# Side-chain replacements in a nanobody designed against a DUF4177 protein

The starting design is a 126-residue nanobody, modelled with its CDR2 and CDR3 loops against a helix and neighbouring strands of the DUF4177 domain-containing protein from Traorella massiliensis. The target sequence may represent one domain of that protein.

Target sequence: MKHYQTIYYRHRGAWTDKDSQRLNNLMNEVAKLGFRLVSTVNHSPSRDNASDETILLFFELDIPEKQ

Starting nanobody: QVQLVESGGGLVQAGGSLRLSCAASGRTSSLSAFGWFRQAQGKEREFVATIYLSINFLYYTNSVKGRFTISRDDATNTVYLQMNSLKPEDTAIYYCAAKSRAKRVLLYYPKEYDYWGQGTQVTVSS

Structure prediction before any mutation:
Amino acid sequence: MKHYQTIYYRHRGAWTDKDSQRLNNLMNEVAKLGFRLVSTVNHSPSRDNASDETILLFFELDIPEKQ
Amino acid sequence: QVQLVESGGGLVQAGGSLRLSCAASGRTSSLSAFGWFRQAQGKEREFVATIYLSINFLYYTNSVKGRFTISRDDATNTVYLQMNSLKPEDTAIYYCAAKSRAKRVLLYYPKEYDYWGQGTQVTVSS
Repeated sequence: MKHYQTIYYRHRGAWTDKDSQRLNNLMNEVAKLGFRLVSTVNHSPSRDNASDETILLFFELDIPEKQ
Repeated sequence: QVQLVESGGGLVQAGGSLRLSCAASGRTSSLSAFGWFRQAQGKEREFVATIYLSINFLYYTNSVKGRFTISRDDATNTVYLQMNSLKPEDTAIYYCAAKSRAKRVLLYYPKEYDYWGQGTQVTVSS
């Protein structure tokens, strides 16, 4: 049985190495839980607020069915 | 070591709500996750919800999504399970569990958890 989880990463301003480190930590911690990253989507705010972005990360967990 | 004490169980009519509490004491700084499990009479203990503390990751079994919410009060080392829209099939003994740090954490398996409370009975009448 497959289970899906969405996690949000929001940043403001220009993308920096700190953003990359935080995102890597998030992905690695979720991987410890057995989830696999399957897709990402970037959600940009309106044209007049393009410095604020949310990244949606979609994770999948495959739980073996009980016999 | 860590001690867990559940409270807040009881009898409630279908559609009602209960909030369970799990007070943790002892060496709580070493914990990486808390979980709620339940066991109905004649059934195996099953996963309900978990919180993975390092990233505040919340995960629920499908049958409780949208009805149950796990949360934690860091100041009091207390974990809660808010149970809304209760159904007769939610009737069970509810257990709080806690896990020490590990590289790999399969939080839906009871055997992954190191510490367990004594349980609190939840009964939902139709």

Residues are numbered sequentially along each chain, without an antibody numbering scheme. All structures and effects on binding described here are computed estimates, and none has been measured.

In CDR2, Y52 and S54 hydrogen-bond to E29 of the target helix, with I55 alongside. F57 lies between helix and strands, the L58 backbone bonds to target Q5, and Y59 rests on the strands. In CDR3, V105 makes a backbone-to-backbone hydrogen bond with target K32, L107 covers target L33, and Y108 meets target L61 and I63. From the framework, E44 forms a salt bridge with target K66 and N62 touches target H3.

Each trial is built on, and compared with, the best design so far, called the current lead.

## Trial 1: L58P/Y59N

Binder L58 bonds through its backbone to target Q5, while Y59 hydrogen-bonds to target H3 and lies against H3, F35 and L61. With L58P/Y59N in place, the binder is predicted to underperform the starting design, which remains the lead. No reliable pose emerges. Proline lacks a backbone NH and asparagine cannot cover the surface of an aromatic ring, so either could be responsible.

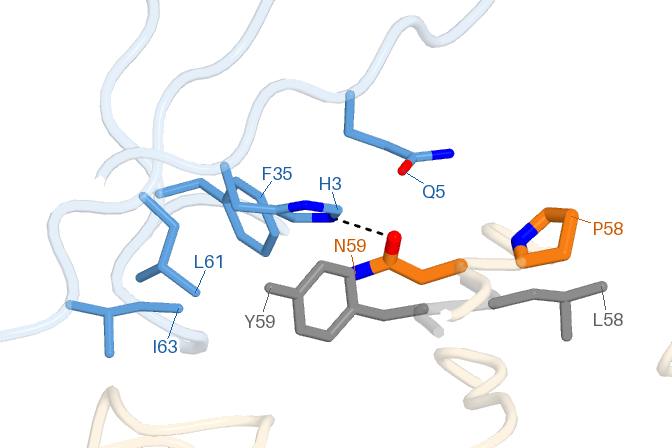
L58P and Y59N near target H3, Q5, F35, L61 and I63, with old side chains gray, new ones orange and target residues blue. Each close-up shows one of several predicted models, with close polar atoms joined by dashes; the text goes by what most predictions agree on, which may be fewer bonds.

## Trial 2: F57I/K99L

Binder F57 touches target Q5, I7, V30, L33 and F35, whereas K99 has no lasting contact. If F57I/K99L is introduced, the computed verdict is a large improvement, and the variant becomes the current lead.

I57 keeps all those neighbours except L33, and L99 stays off the target. Binder F47 gains contact and a backbone hydrogen bond with target Q67, and binder N62 reaches target M1, but the hydrogen bonds from L58 and Y59 disappear. A smaller hydrophobic side chain may let the loop settle differently, although an indirect effect of K99L is also possible.

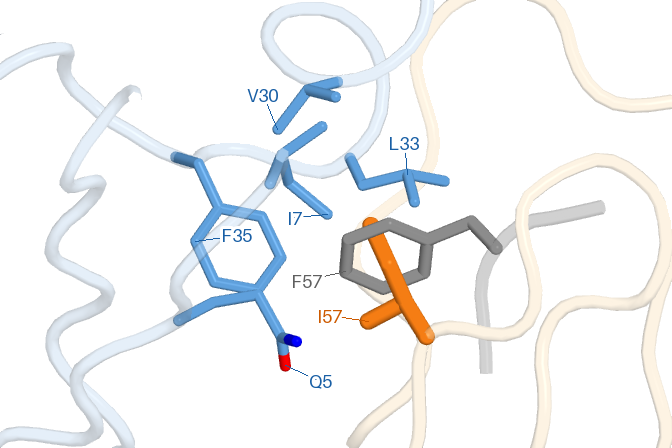
F57I among target Q5, I7, V30, L33 and F35.

## Trial 3: Y52N/Y109I

Binder Y52 hydrogen-bonds to target E29 and rests against E29 and L33, while Y109 lies on target P64 and Q67. The Y52N/Y109I variant should, by prediction, bind less tightly than the current lead. N52 retains only L33, and I109 makes no consistent contact. The links from binder S54 to target E29 and from binder F47 to target Q67 also go. Both new side chains seem too short to reach the tyrosines' partners.

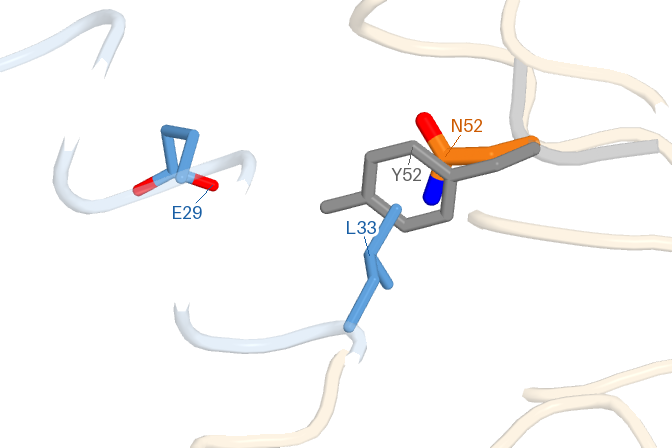
Y52N beside target E29 and L33.

## Trial 4: Y52H/Y108R

Binder Y52 spans target E29 and L33. Y108 contacts target L61, I63, P64 and Q67 and hydrogen-bonds to the backbone of D62. Under Y52H/Y108R, the interface is expected to become much weaker, and the pair is dropped. The complex cannot be placed with confidence. Histidine has less reach than tyrosine, and charged arginine probably suits the largely nonpolar patch around target L61 and I63 poorly.

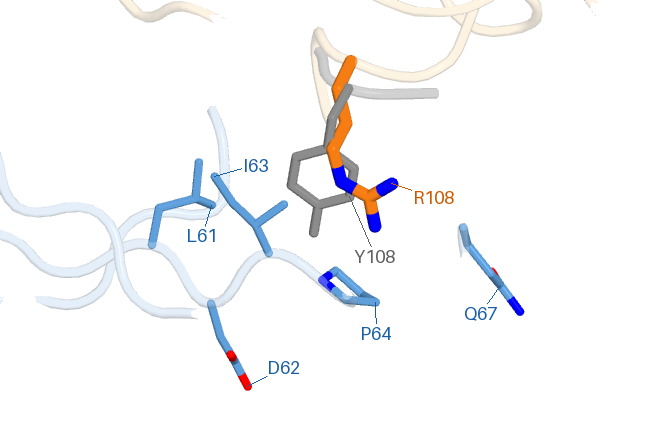
Y108R near target L61, D62, I63, P64 and Q67.

## Trial 5: Y52I/I57V

Binder Y52 bonds to target E29, and I57 sits against target Q5, I7, V30 and F35. Taken as a pair, Y52I/I57V appears in the model to disfavor binding strongly, leaving the lead unchanged. The pose is uncertain. Isoleucine cannot hydrogen-bond through its side chain, and valine may underfill the space between helix and strands.

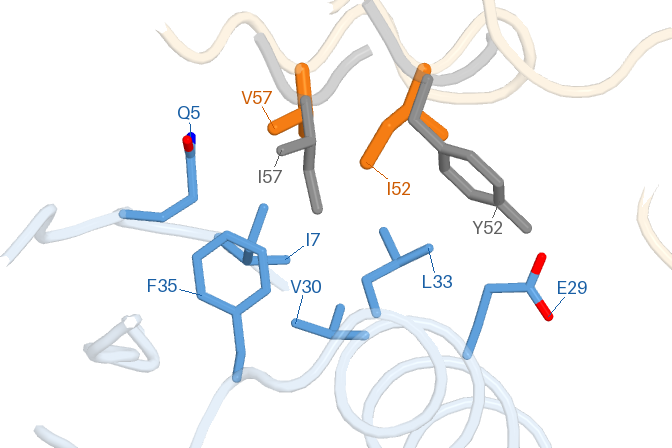
Y52I and I57V, laid onto the earlier design's pose, near target Q5, I7, E29, V30, L33 and F35.

## Trial 6: I57F/Y109D

Binder I57 occupies the hollow by target I7, V30 and F35, and Y109 touches target P64 and Q67. With I57F/Y109D in place, the binder is predicted to fall behind the current lead.

F57 recovers target L33, and the hydrogen bonds from binder L58 and Y59 return. However, D109 has no regular partner, binder F47 loses target Q67, and Y59 loses target I63. Restoring those hydrogen bonds is evidently insufficient, though the cost cannot be assigned to one replacement.

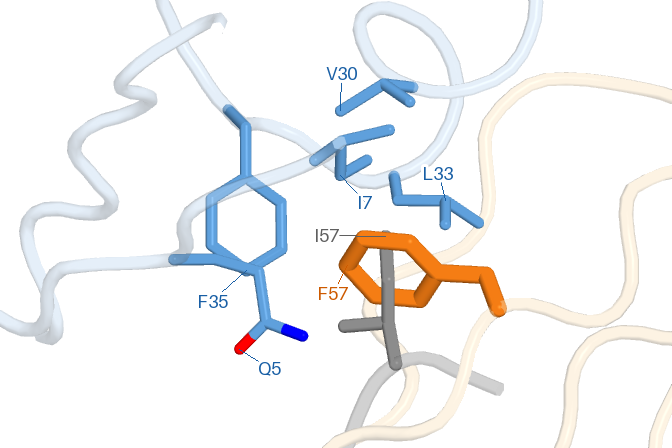
I57F among target Q5, I7, V30, L33 and F35.

## Trial 7: Y52F/S54R

Binder Y52 and S54 both hydrogen-bond to target E29. If Y52F/S54R is introduced, the computed verdict is severe impairment, and the lead stands. No dependable binding mode is found. Arginine can in principle pair with glutamate, whereas phenylalanine lacks the hydroxyl that tyrosine offers it, making Y52F the more natural suspect.

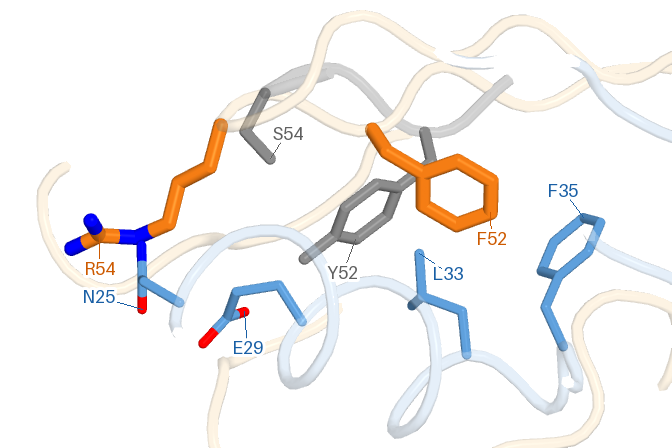
Y52F and S54R near target N25, E29, L33 and F35.

## Trial 8: L58M/Y109W

In the current lead, binder L58 only grazes target H3 and Q5, while Y109 rests on target P64 and Q67. The L58M/Y109W variant is expected to bind far less tightly and is set aside. Its placement is unresolved. Tryptophan might crowd the target's tail, but these peripheral contacts do not readily explain so large an effect.

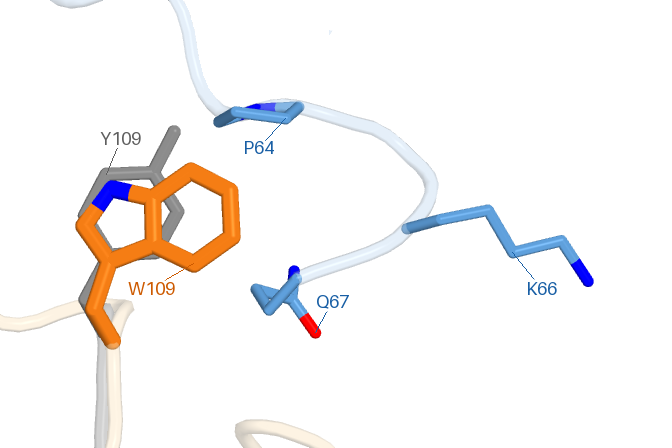
Y109W, laid onto the earlier design's pose, near target P64, K66 and Q67.

## Trial 9: S54R/I55L

Binder S54 hydrogen-bonds to target E29, and I55 leans on target L26 and E29. Under S54R/I55L, the modelled interface becomes stronger, and this variant takes over as the current lead.

R54 lies along E29 and forms a salt bridge with it. L55 keeps both helix contacts, while binder I57 loses target V30. Charge pairing is a plausible source of the gain, though leucine may contribute. The result also suggests that arginine was not the main problem in trial 7.

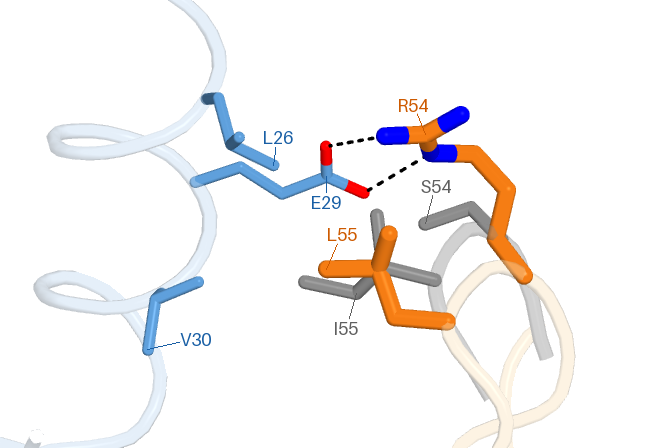
S54R and I55L against target L26, E29 and V30.

## Trial 10: Y52S/I57L

Binder Y52 still holds target E29 and L33, and I57 now touches target Q5, I7 and F35. Taken together, Y52S/I57L is predicted to disfavor binding heavily and is not retained.

S52 loses E29 and merely brushes L33, while L57 keeps the isoleucine's partners. Binder L55 shifts from target L26 to V30, and binder R104 meets target K32. Serine has a hydroxyl, but apparently cannot deliver it far enough.

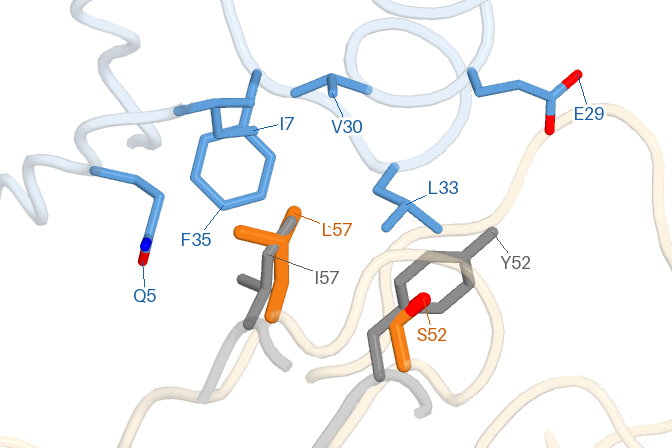
Y52S and I57L near target Q5, I7, E29, V30, L33 and F35.

## Trial 11: R54S/R104K

Binder R54 forms the salt bridge with target E29, and R104 skims target A31 and K32. With R54S/R104K in place, the binder appears in the prediction to underperform the current lead, which is kept. S54 makes a hydrogen bond to E29, and K104 settles against K32. Losing the salt bridge probably matters, although closer contact between two positive side chains could also cost something.

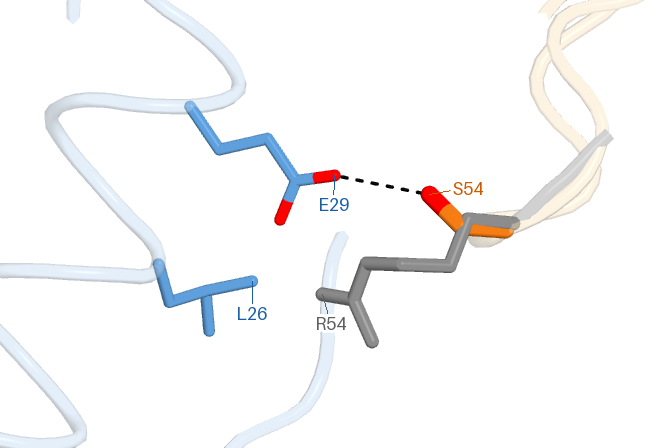
R54S beside target L26 and E29.

## Trial 12: Y52N/I57L

Binder Y52 bridges target E29 and L33, and I57 meets target Q5, I7 and F35. If Y52N/I57L is introduced, the predicted verdict is a large impairment, so the lead is unchanged.

N52 touches only L33, and L57 loses I7. Once more, binder L55 moves from target L26 to V30 and R104 approaches target K32. The resemblance to trial 10 suggests that a short residue at position 52 lets the loop slip along the helix, although both variants also carry I57L.

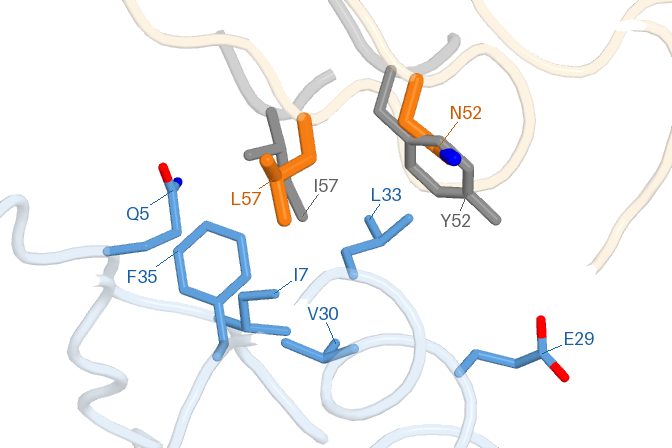
Y52N and I57L near target Q5, I7, E29, V30, L33 and F35.

## Trial 13: Y52F/L55R

Binder Y52 hydrogen-bonds to target E29, while L55 covers target L26 and E29. The Y52F/L55R variant should bind much less tightly than the current lead according to the model, and is discarded. No convincing pose results. The tyrosine hydroxyl is missing again, and arginine may place a charge against nonpolar L26.

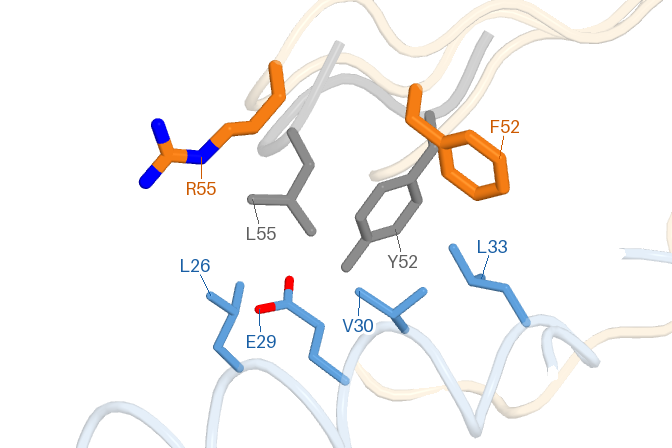
Y52F and L55R, laid onto the earlier design's pose, near target L26, E29, V30 and L33.

## Trial 14: I57M/Y109D

Binder I57 contacts target Q5, I7 and F35, and Y109 now has only a glancing contact with target P64. Under I57M/Y109D, the interface is computed to weaken, and the lead holds.

M57 adds target V30 and L33, while D109 stays clear of the target. As with phenylalanine in trial 6, wider contact at position 57 accompanies a poorer result. Both variants contain Y109D, however, and the contacts leave the cause open.

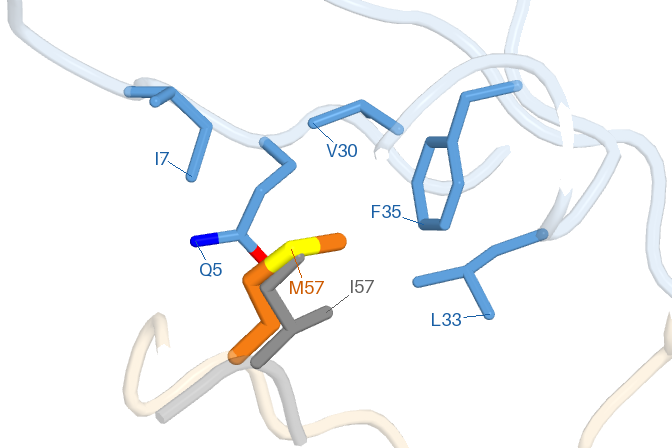
I57M among target Q5, I7, V30, L33 and F35.

## Trial 15: Y52E/V105I

Binder Y52 bonds to target E29, and V105 pairs its backbone with that of target K32. Considered jointly, Y52E/V105I is expected to disfavor binding sharply and is not carried forward. The binder's position is poorly defined. Isoleucine could preserve a backbone bond, so repulsion between binder E52 and target E29 is the likelier explanation.

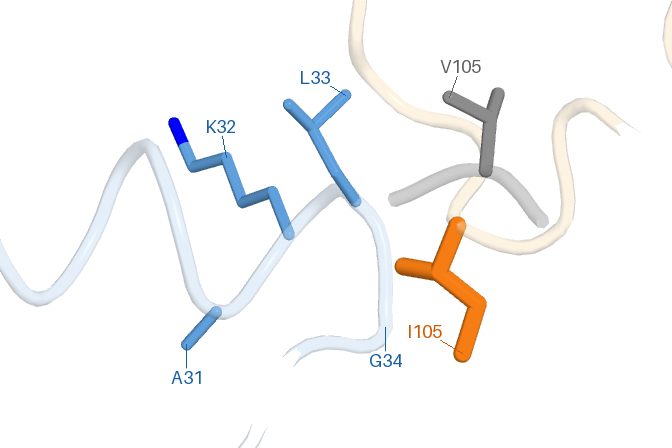
V105I near target A31, K32, L33 and G34.

## Trial 16: Y52H/R54S

Binder Y52 and R54 engage target E29 through a hydrogen bond and a salt bridge, respectively. With Y52H/R54S in place, the binder is predicted to trail the current lead, which stays.

H52 keeps only target L33, and S54 has no persistent partner. Binder L55 and I57 gain target V30, but L55 loses L26. The new hydrophobic contacts seem unable to compensate for both polar links. This loss is milder than that of trial 4, hinting that Y108R contributed there.

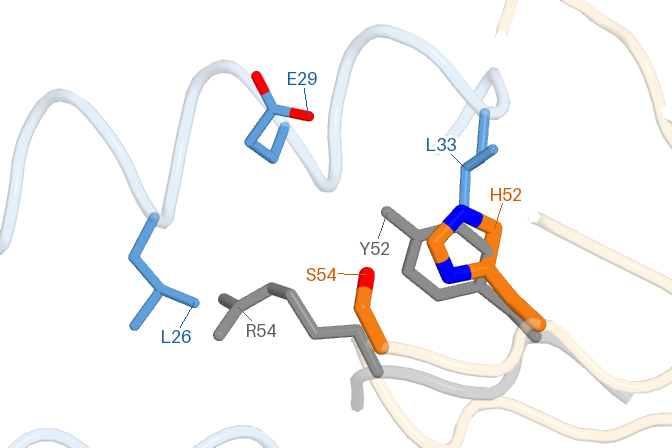
Y52H and R54S near target L26, E29 and L33.

## Trial 17: R54S/L55F

Binder R54 pairs with target E29, and L55 rests on target L26 and E29. If R54S/L55F is introduced, the modelled verdict is impairment, and the lead is retained.

F55 extends to target I7 and V30 while keeping L26 and E29, and binder N56 gains a backbone hydrogen bond to target Q5. S54, however, scarcely reaches E29. The added surface probably does not repay the lost salt bridge.

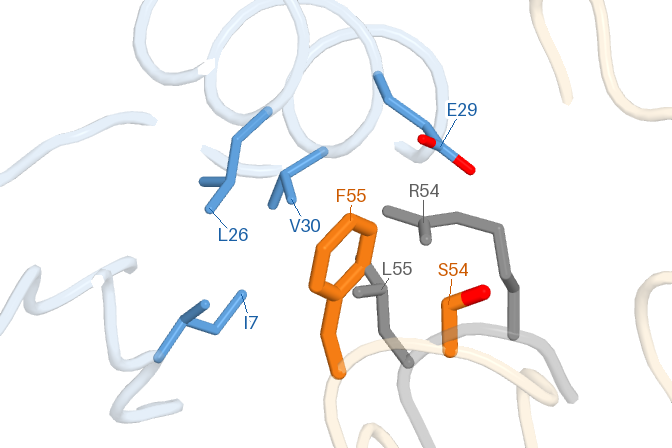
R54S and L55F near target I7, L26, E29 and V30.

## The resulting design

The best design is that of trial 9, carrying S54R/I55L/F57I/K99L. It has a confidently modelled interface and is predicted to bind far better than the start.

Final nanobody: QVQLVESGGGLVQAGGSLRLSCAASGRTSSLSAFGWFRQAQGKEREFVATIYLRLNILYYTNSVKGRFTISRDDATNTVYLQMNSLKPEDTAIYYCAALSRAKRVLLYYPKEYDYWGQGTQVTVSS

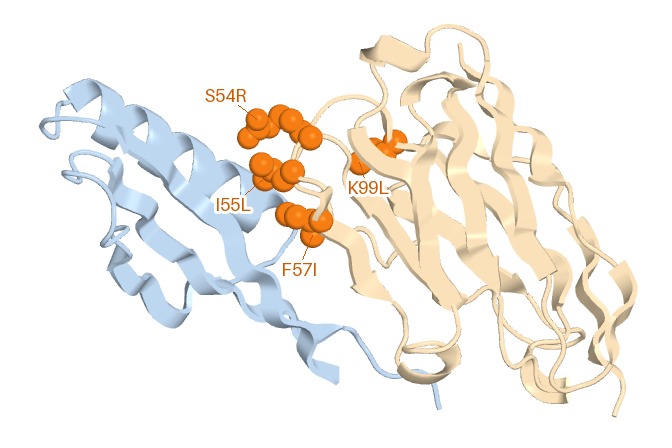
The final complex, with the target pale blue, the binder pale orange and side chains that differ from the start as orange spheres.

## What the target asks of a binder

The predictions favor two complementary partners for target E29. Tyrosine at binder position 52 supplies a hydrogen bond while also covering target L33, and arginine at 54 supplies a salt bridge. Every variant lacking Y52 fares worse, as does every return from R54 to serine, although each includes a second replacement.

Beside these, the models favor medium-sized hydrophobic residues: leucine at 55 against target L26, and isoleucine at 57 against target Q5, I7 and F35. Binder Y59 and Y108 provide aromatic cover for target L61 and I63, with Y108 also bonding to the target D62 backbone. Binder L107 covers target L33, and V105 pairs with the target K32 backbone. L99 is retained without a demonstrated role, and no variant replacing Y109 improves on the lead.

The predictions argue against shortening residue 52, removing its hydroxyl or placing a negative charge near target E29. More tentatively, they discourage charged or small polar residues over the nonpolar patches, and proline at 58. Extra contacts from bulkier residues at 55 or 57 do not by themselves signal better predicted binding.